The target was a protein tyrosine phosphatase.

Target sequence: MIPPMNFGWVIPDELAGSMGPAGFQDLYFLYEQGVRAVIRMEERTIAADSGNMVDLVDMYEPVTDFTPPNLEQTHRMVEFIDRQIQDERPVVVSCYAGIGRTGTVLACYLVHRGDTPPDAINRVRELRPGSIQTPEQEAAVFQYARSLNQPEG

Starting minibinder sequence: MRKYTKEDYEKAKELRREIKRSFKLFKKYFRKAMYHKRKGNKRLFRKYKRLAKKYGRRTLPEIMRLVKLYPELVDAETERRDPELERLWLELNQ

Predicted starting complex, target first:
Amino acid sequence: MIPPMNFGWVIPDELAGSMGPAGFQDLYFLYEQGVRAVIRMEERTIAADSGNMVDLVDMYEPVTDFTPPNLEQTHRMVEFIDRQIQDERPVVVSCYAGIGRTGTVLACYLVHRGDTPPDAINRVRELRPGSIQTPEQEAAVFQYARSLNQPEG
Amino acid sequence: MRKYTKEDYEKAKELRREIKRSFKLFKKYFRKAMYHKRKGNKRLFRKYKRLAKKYGRRTLPEIMRLVKLYPELVDAETERRDPELERLWLELNQ
């Protein structure tokens, strides 16, 4: 059975993926799972902090379906995830279905945490079947990893 | 379709009553807030906005509890209240 909002943890109690919230019921569901911050890449969603009905932090980074975020967006989202987790706010990354764009960002965060791109991609796909839907999305995980391997100054 | 006991029907009825009461108070204070906003009375607007938010924040969990525990016993009135709560809440916070 598919869980509500296709919700699932990739790092228990720290980082999850889901569909994008469409209304207050979705925001309340996320809050009840322990989520405290929401990344939204899909335009047809409501802001997680809409009217402060539910105490959630919102980050909006629009990304066209079936495409990856660009490198700058990826860095911003990974840095946001890291900051929220440090502040004890578990994060959900969301897009339309919660697999393509979401899976790409989740894998990039795992790379940030030390995984190789193949290991990160495999881990996300095992936990969230169908994740990372296009070759361009897969390539973006490798591109992100390369951006981290700059010479130290 | 779930099977519900007599006790389940009574609990769902009680929840629907709670939702109705909380939502009625939300709308009462929403209307008072909008009245004073229109009149330019910022102090009373903020007072009634705070009260409306109190009851709006009470109503949503009550709706979600009914939907979770007794999905087949959600009445048409509660189904209409959920989108109405969202619409009025967003208007209140403009």

Every structure and every effect on binding described here was predicted by computation rather than measured.

The first candidate put valine in place of the binder's Glu86 and asparagine in place of Leu90, and it ranked far lower than the starting design. Both original residues, on the binder's third helix, had rested against the target's Phe24, with Leu90 also reaching Ser50. The mutant could not be placed reliably on the target. Shorter side chains may have left the aromatic ring poorly covered, though neither mutation could be blamed individually.

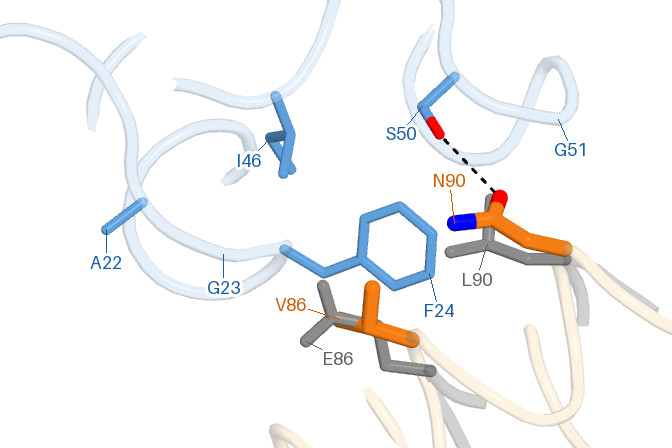
Valine in place of Glu86 and asparagine in place of Leu90 near the target's Phe24, Ile46 and Ser50, with old side chains gray, new ones orange and target residues blue. Dashes in these pictures mark polar contacts in a single prediction; the description keeps to bonds found in a majority of the models.

With serine in place of the binder's Asp82, the modelled interaction became much stronger. The aspartate, on the third helix, had both pressed against the target's Gln25 and hydrogen-bonded to it. Serine kept just the hydrogen bond. A small, neutral hydroxyl may satisfy the glutamine's amide without the cost of stripping water from a charged carboxylate. This candidate became the running best.

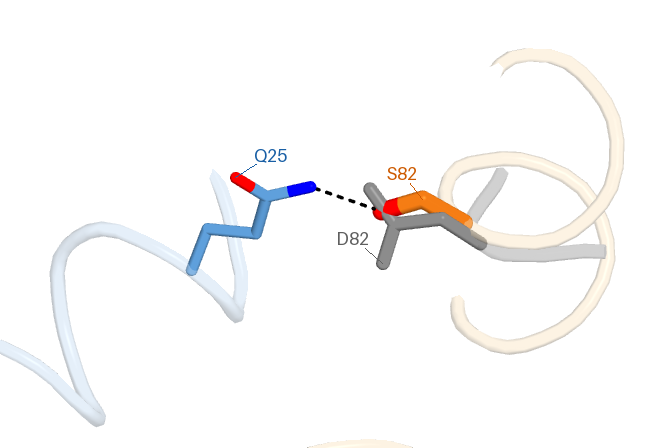
Serine in place of Asp82, beside the target's Gln25.

Lysine in place of the binder's Arg81 left the ranking essentially unchanged. Neither side chain made lasting contact with the target from this third-helix position, and the exchange preserved the positive charge. The neighbouring Ser82 now also leaned on the target's Gln25, to no evident benefit, and the lysine was not kept.

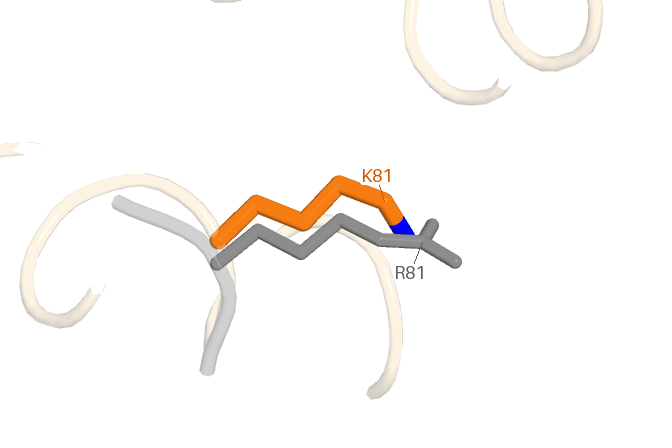
Lysine in place of Arg81, with no target residue near enough to draw.

Methionine in place of Pro61, on the binder's second helix, also ranked level with the running best. Like proline, it lay against the target's Tyr28, while the binder's Leu85 lost contact with the target's Met53. The long, flexible side chain apparently found room beside the tyrosine without offering a net gain, so proline stayed.

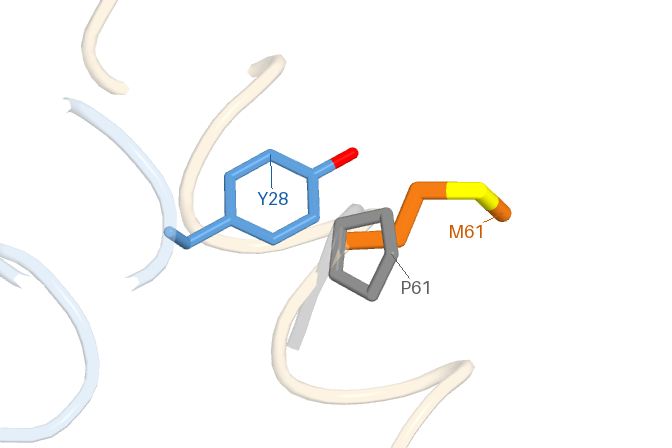
Methionine in place of Pro61, next to the target's Tyr28.

The next candidate had alanine in place of the binder's Pro61, and it ranked higher. The contact with the target's Tyr28 persisted, so the gain did not come from a new partner. Alanine suits helices and restores the backbone NH that proline lacks, and its methyl group may have let the helix sit closer to the ring than methionine could. Ala61 joined Ser82 in the running best.

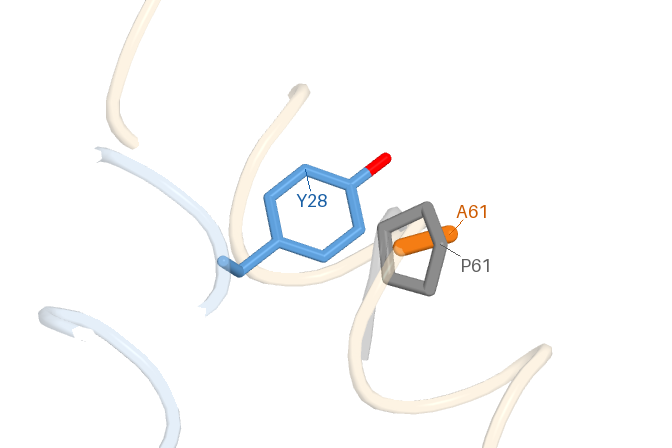
Alanine in place of Pro61, next to the target's Tyr28.

On this new background, lysine in place of the binder's Arg81 again made no appreciable difference to the modelled interaction. As before, position 81 stayed clear of the target and Ser82 settled against the target's Gln25. Arginine was retained.

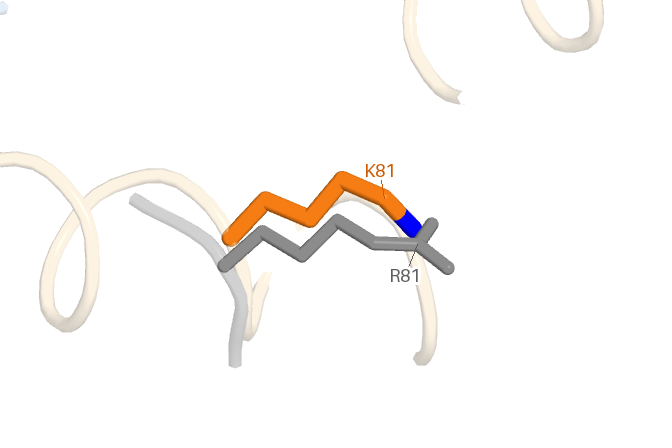
Lysine in place of Arg81, without any target residue in drawing range.

Arginine in place of Tyr9, together with tyrosine in place of Phe30, ranked about the same as the running best. Both positions belonged to the binder's first helix and had no persistent target contact before or after. The added charge and hydroxyl thus had no partner across the interface, and neither mutation was adopted from this candidate.

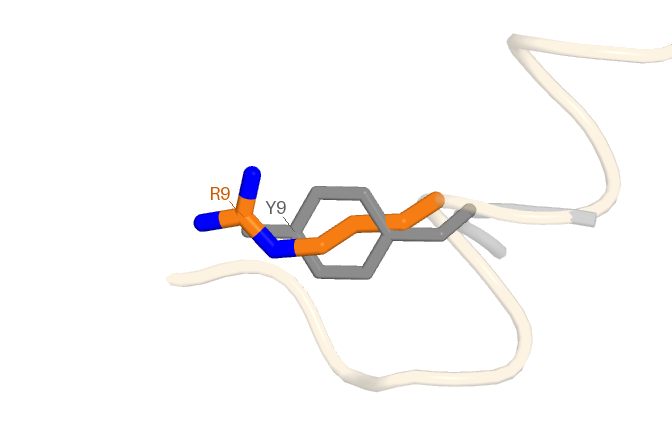
Arginine in place of Tyr9, with no target residue close by.

Valine in place of the binder's Leu60 made the modelled interaction much weaker. From the second helix, the leucine had nestled among the target's Phe24, Gln25, Tyr28 and Met53, a largely hydrophobic cluster. With valine, no dependable binding arrangement emerged. Valine is also nonpolar, but it is shorter and branches next to the backbone, so it probably could not fill the same space. Leucine remained.

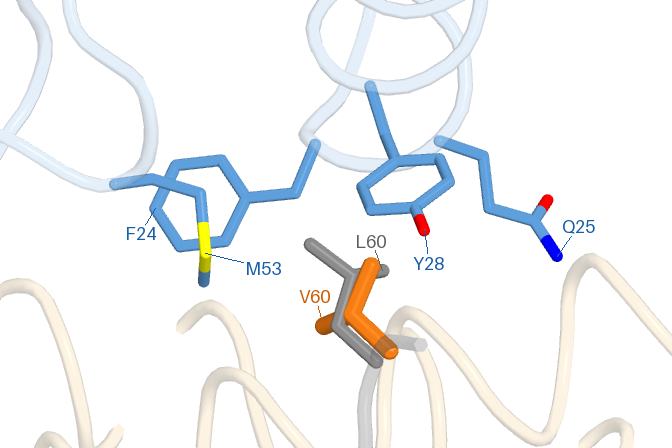
Valine in place of Leu60, among the target's Phe24, Gln25, Tyr28 and Met53.

A candidate with arginine in place of the binder's Ala61 and phenylalanine in place of Leu90 ranked far lower. Arg61 still touched the target's Tyr28, Phe90 still met Phe24 and Ser50, and the binder's Glu86 additionally reached the target's Gly23. These contacts did not explain the drop. Extra bulk at either position, or the new charge at 61, could have spoiled the fit, and both mutations were discarded.

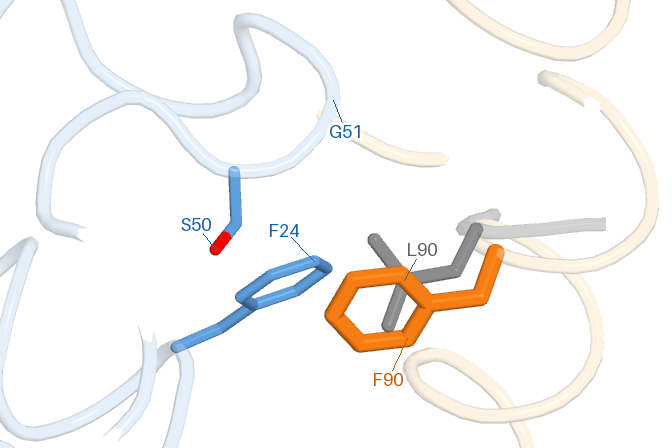
Phenylalanine in place of Leu90, near the target's Phe24, Ser50 and Gly51.

When the only mutation was leucine in place of the binder's Glu86, the ranking fell sharply. Glutamate had lain against the target's Phe24, where a hydrophobic replacement might seem natural, yet the predicted complex became too uncertain to interpret. Glutamate may suit this spot because its unbranched methylene groups can touch the ring while its charged tip stays in water. That reading also fitted the earlier valine candidate, and Glu86 was kept.

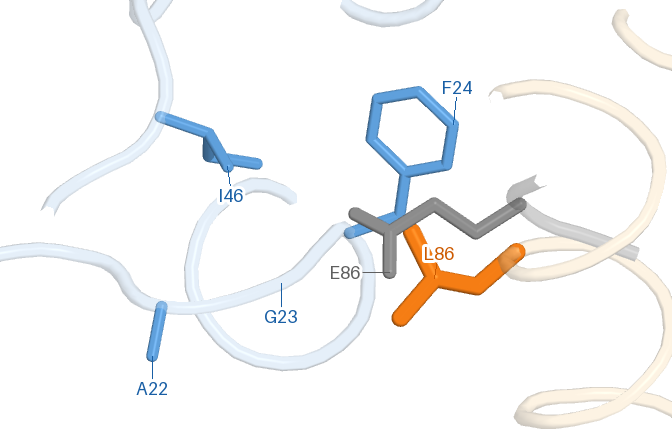
Leucine in place of Glu86, near the target's Ala22, Gly23, Phe24 and Ile46.

Arginine in place of the binder's Leu90 greatly weakened the modelled interaction. Leucine had sat firmly against the target's Phe24 and Ser50, whereas arginine only grazed these residues and Ile46. A new contact between the binder's Glu86 and the target's Gly23 did not compensate. The position seemed to call for a compact nonpolar side chain, consistent with the paired mutations that had included asparagine or phenylalanine there. The running best kept its leucine.

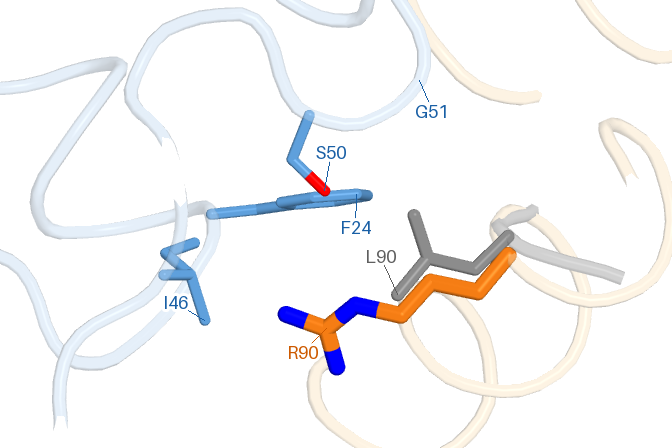
Arginine in place of Leu90, near the target's Phe24, Ile46, Ser50 and Gly51.

The ranking hardly moved with leucine in place of the binder's Glu18 and lysine in place of Arg81. These positions, on the first and third helices respectively, engaged the target in neither design. The new leucine therefore had no target surface to cover, and the pair was not carried forward.

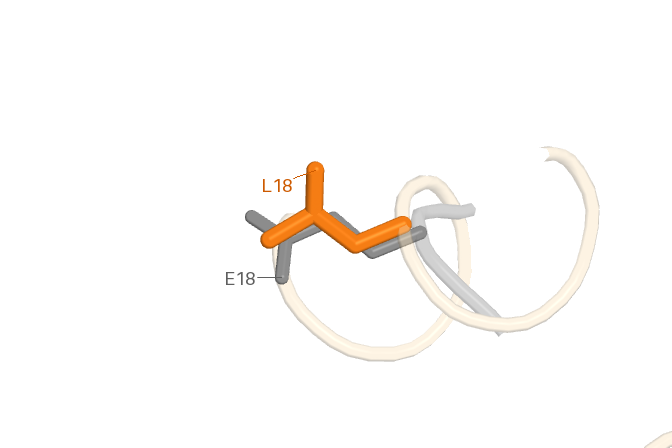
Leucine in place of Glu18, with no target residue near enough to appear.

Asparagine in place of the binder's Arg57, combined with histidine in place of Ser82, ranked far lower. Arg57, on the second helix, had hydrogen-bonded to the backbone of the target's Asn52 and Met53, and Ser82 to the target's Gln25. The mutant was modelled on a different part of the target, where Asn57 hydrogen-bonded to Thr116 and Asp119 and touched Pro118, while His82 lay against Arg146 and hydrogen-bonded to Asn149. The shift suggested that the original site had lost its polar anchoring, although the two mutations could not be separated. Neither was kept.

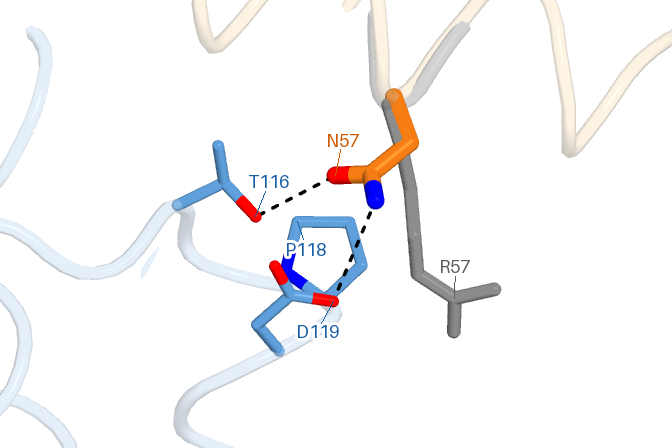
Asparagine in place of Arg57 near the target's Thr116, Pro118 and Asp119, with the old binder superimposed on the new pose.

With arginine in place of the binder's Tyr9 and aspartate in place of Pro83, the modelled interaction grew stronger. Neither position, on the first and third helices, held a contact with the target before or after, so the cause was presumably indirect. Replacing proline may have adjusted the helix next to Ser82. The earlier neutral candidate containing Arg9 hinted at a role for Asp83, but that mutation was never tested alone. Both entered the running best.

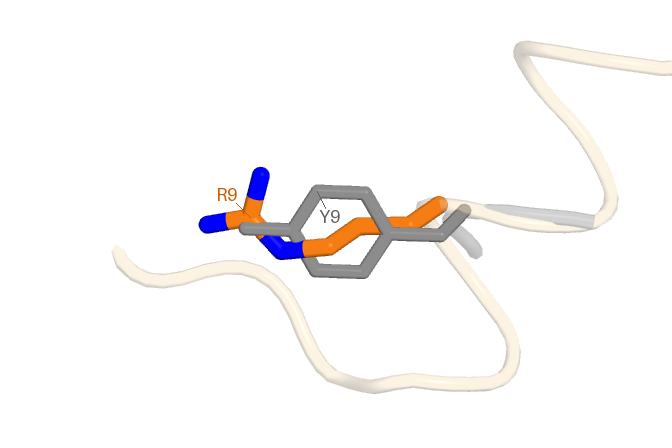
Arginine in place of Tyr9, with no target residue within drawing distance.

Isoleucine in place of the binder's Arg57 and lysine in place of Leu85 sent the ranking far lower, and no reliable complex was predicted. Isoleucine's side chain could not supply arginine's hydrogen bonds to the backbone of the target's Asn52 and Met53. Lysine, meanwhile, brought a charge to the third-helix position where leucine had covered the target's Met53. Either mismatch could have undermined the hold on this target loop, and both mutations were rejected.

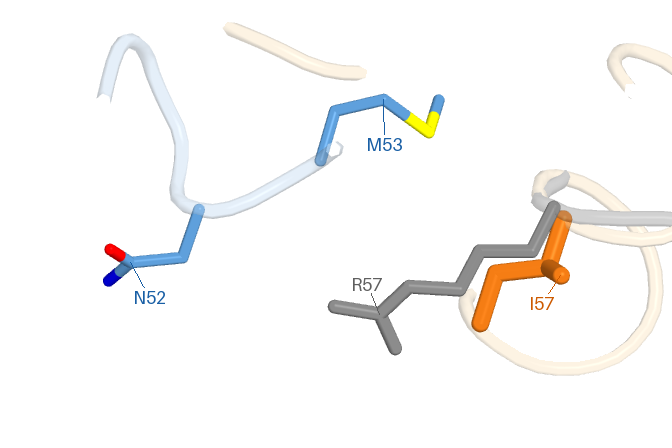
Isoleucine in place of Arg57 near the target's Asn52 and Met53, with the variant superimposed on the earlier design's pose.

The modelled interaction was much weaker with leucine in place of the binder's Ala61. Leucine still touched the target's Tyr28, but the adjacent binder residue, Leu60, no longer did. Its branched bulk may have wedged the helix away from the ring. Methionine, which had merely matched proline here, is unbranched and could perhaps bend aside more easily. Alanine was retained.

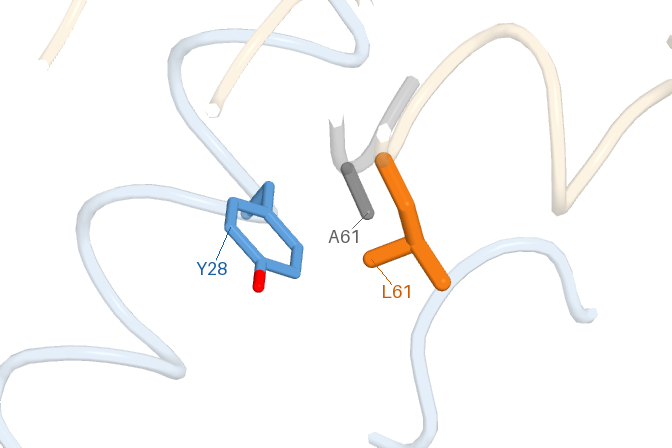
Leucine in place of Ala61, beside the target's Tyr28.

Phenylalanine in place of the binder's Leu60 ranked far below the running best. The ring kept leucine's contacts with the target's Phe24, Tyr28 and Met53 but not with Gln25. In addition, the binder's Ala61 lost the target's Tyr28, and Ser82 lost its hydrogen bond to Gln25. Together with the valine result, this suggested a closely fitted space in which a larger side chain displaced its neighbours and a smaller one fell short. Leu60 stayed.

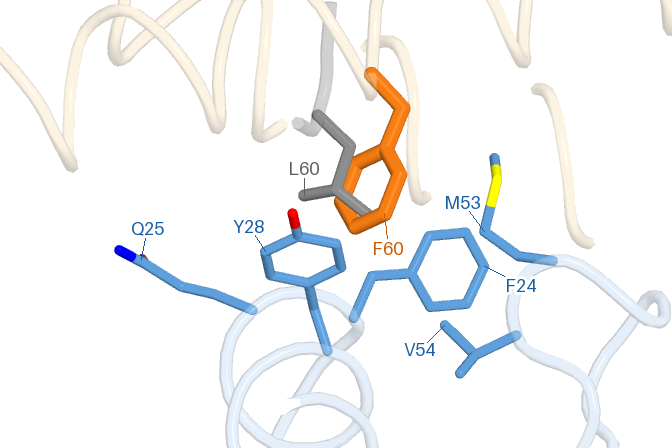
Phenylalanine in place of Leu60, among the target's Phe24, Gln25, Tyr28, Met53 and Val54.

Phenylalanine in place of Trp89, on the binder's third helix, weakened the modelled interaction. Both rings lay against the target's Phe24, Gly51 and Met53, but only tryptophan could donate a hydrogen bond to the Gly51 backbone. The binder's Asn93 now bonded to that backbone, and Arg57 gained a packing contact with the target's Met53. These additions apparently did not make up for the indole's broader surface and NH group, so tryptophan was kept.

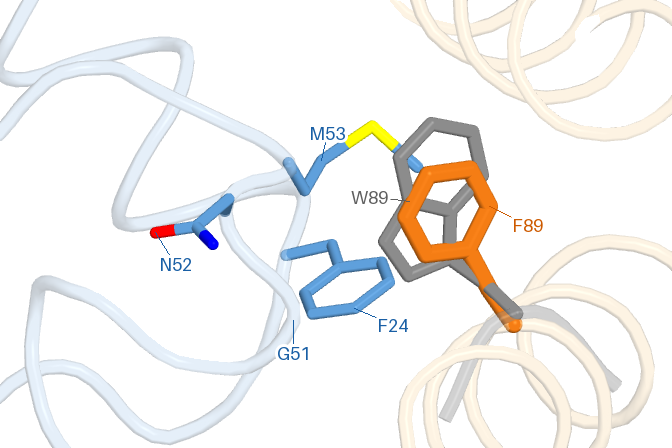
Phenylalanine in place of Trp89, near the target's Phe24, Gly51, Asn52 and Met53.

The best design overall carried arginine in place of Tyr9, alanine in place of Pro61, serine in place of Asp82 and aspartate in place of Pro83. It ranked far higher than the starting design, and its interface was predicted with confidence.

Final sequence: MRKYTKEDREKAKELRREIKRSFKLFKKYFRKAMYHKRKGNKRLFRKYKRLAKKYGRRTLAEIMRLVKLYPELVDAETERRSDELERLWLELNQ

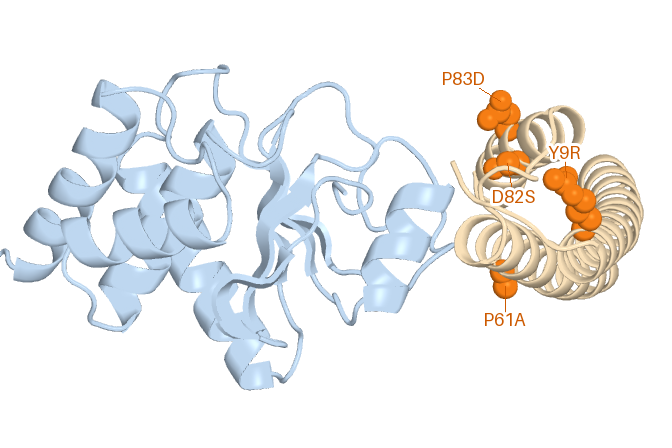
The whole final complex, with the target pale blue, the binder pale orange and the side chains that differ from the start shown as orange spheres.

The predictions favored a binder whose second and third helices covered the target's helical Phe24, Gln25 and Tyr28 and the loop from Ser50 to Met53. In the binder, the nonpolar contacts called for leucine at 60, in the middle of this patch, leucine at 90 against Phe24 and Ser50, and a small alanine at 61 against Tyr28. Tryptophan was preferred at 89, where it combined broad packing with a hydrogen bond to the target's Gly51 backbone. Among polar residues, the predictions favored serine at 82 for the target's Gln25 and glutamate at 86 beside its Phe24.

The binder's Arg57, bonded to the loop backbone, and Leu85, on the target's Met53, appeared worth keeping, though each was changed only as part of a pair. Binder residues Met64, Glu79 and Asn93 completed the interface but were never varied. Away from it, Arg9 and Asp83 helped as a pair for reasons the contacts left open.

The predictions disfavored branched bulk at binder position 61, valine or phenylalanine at 60, leucine at 86, arginine at 90 and the smaller ring at 89. On this target, they rewarded close fit and well-placed hydrogen bonds over added size or hydrophobicity.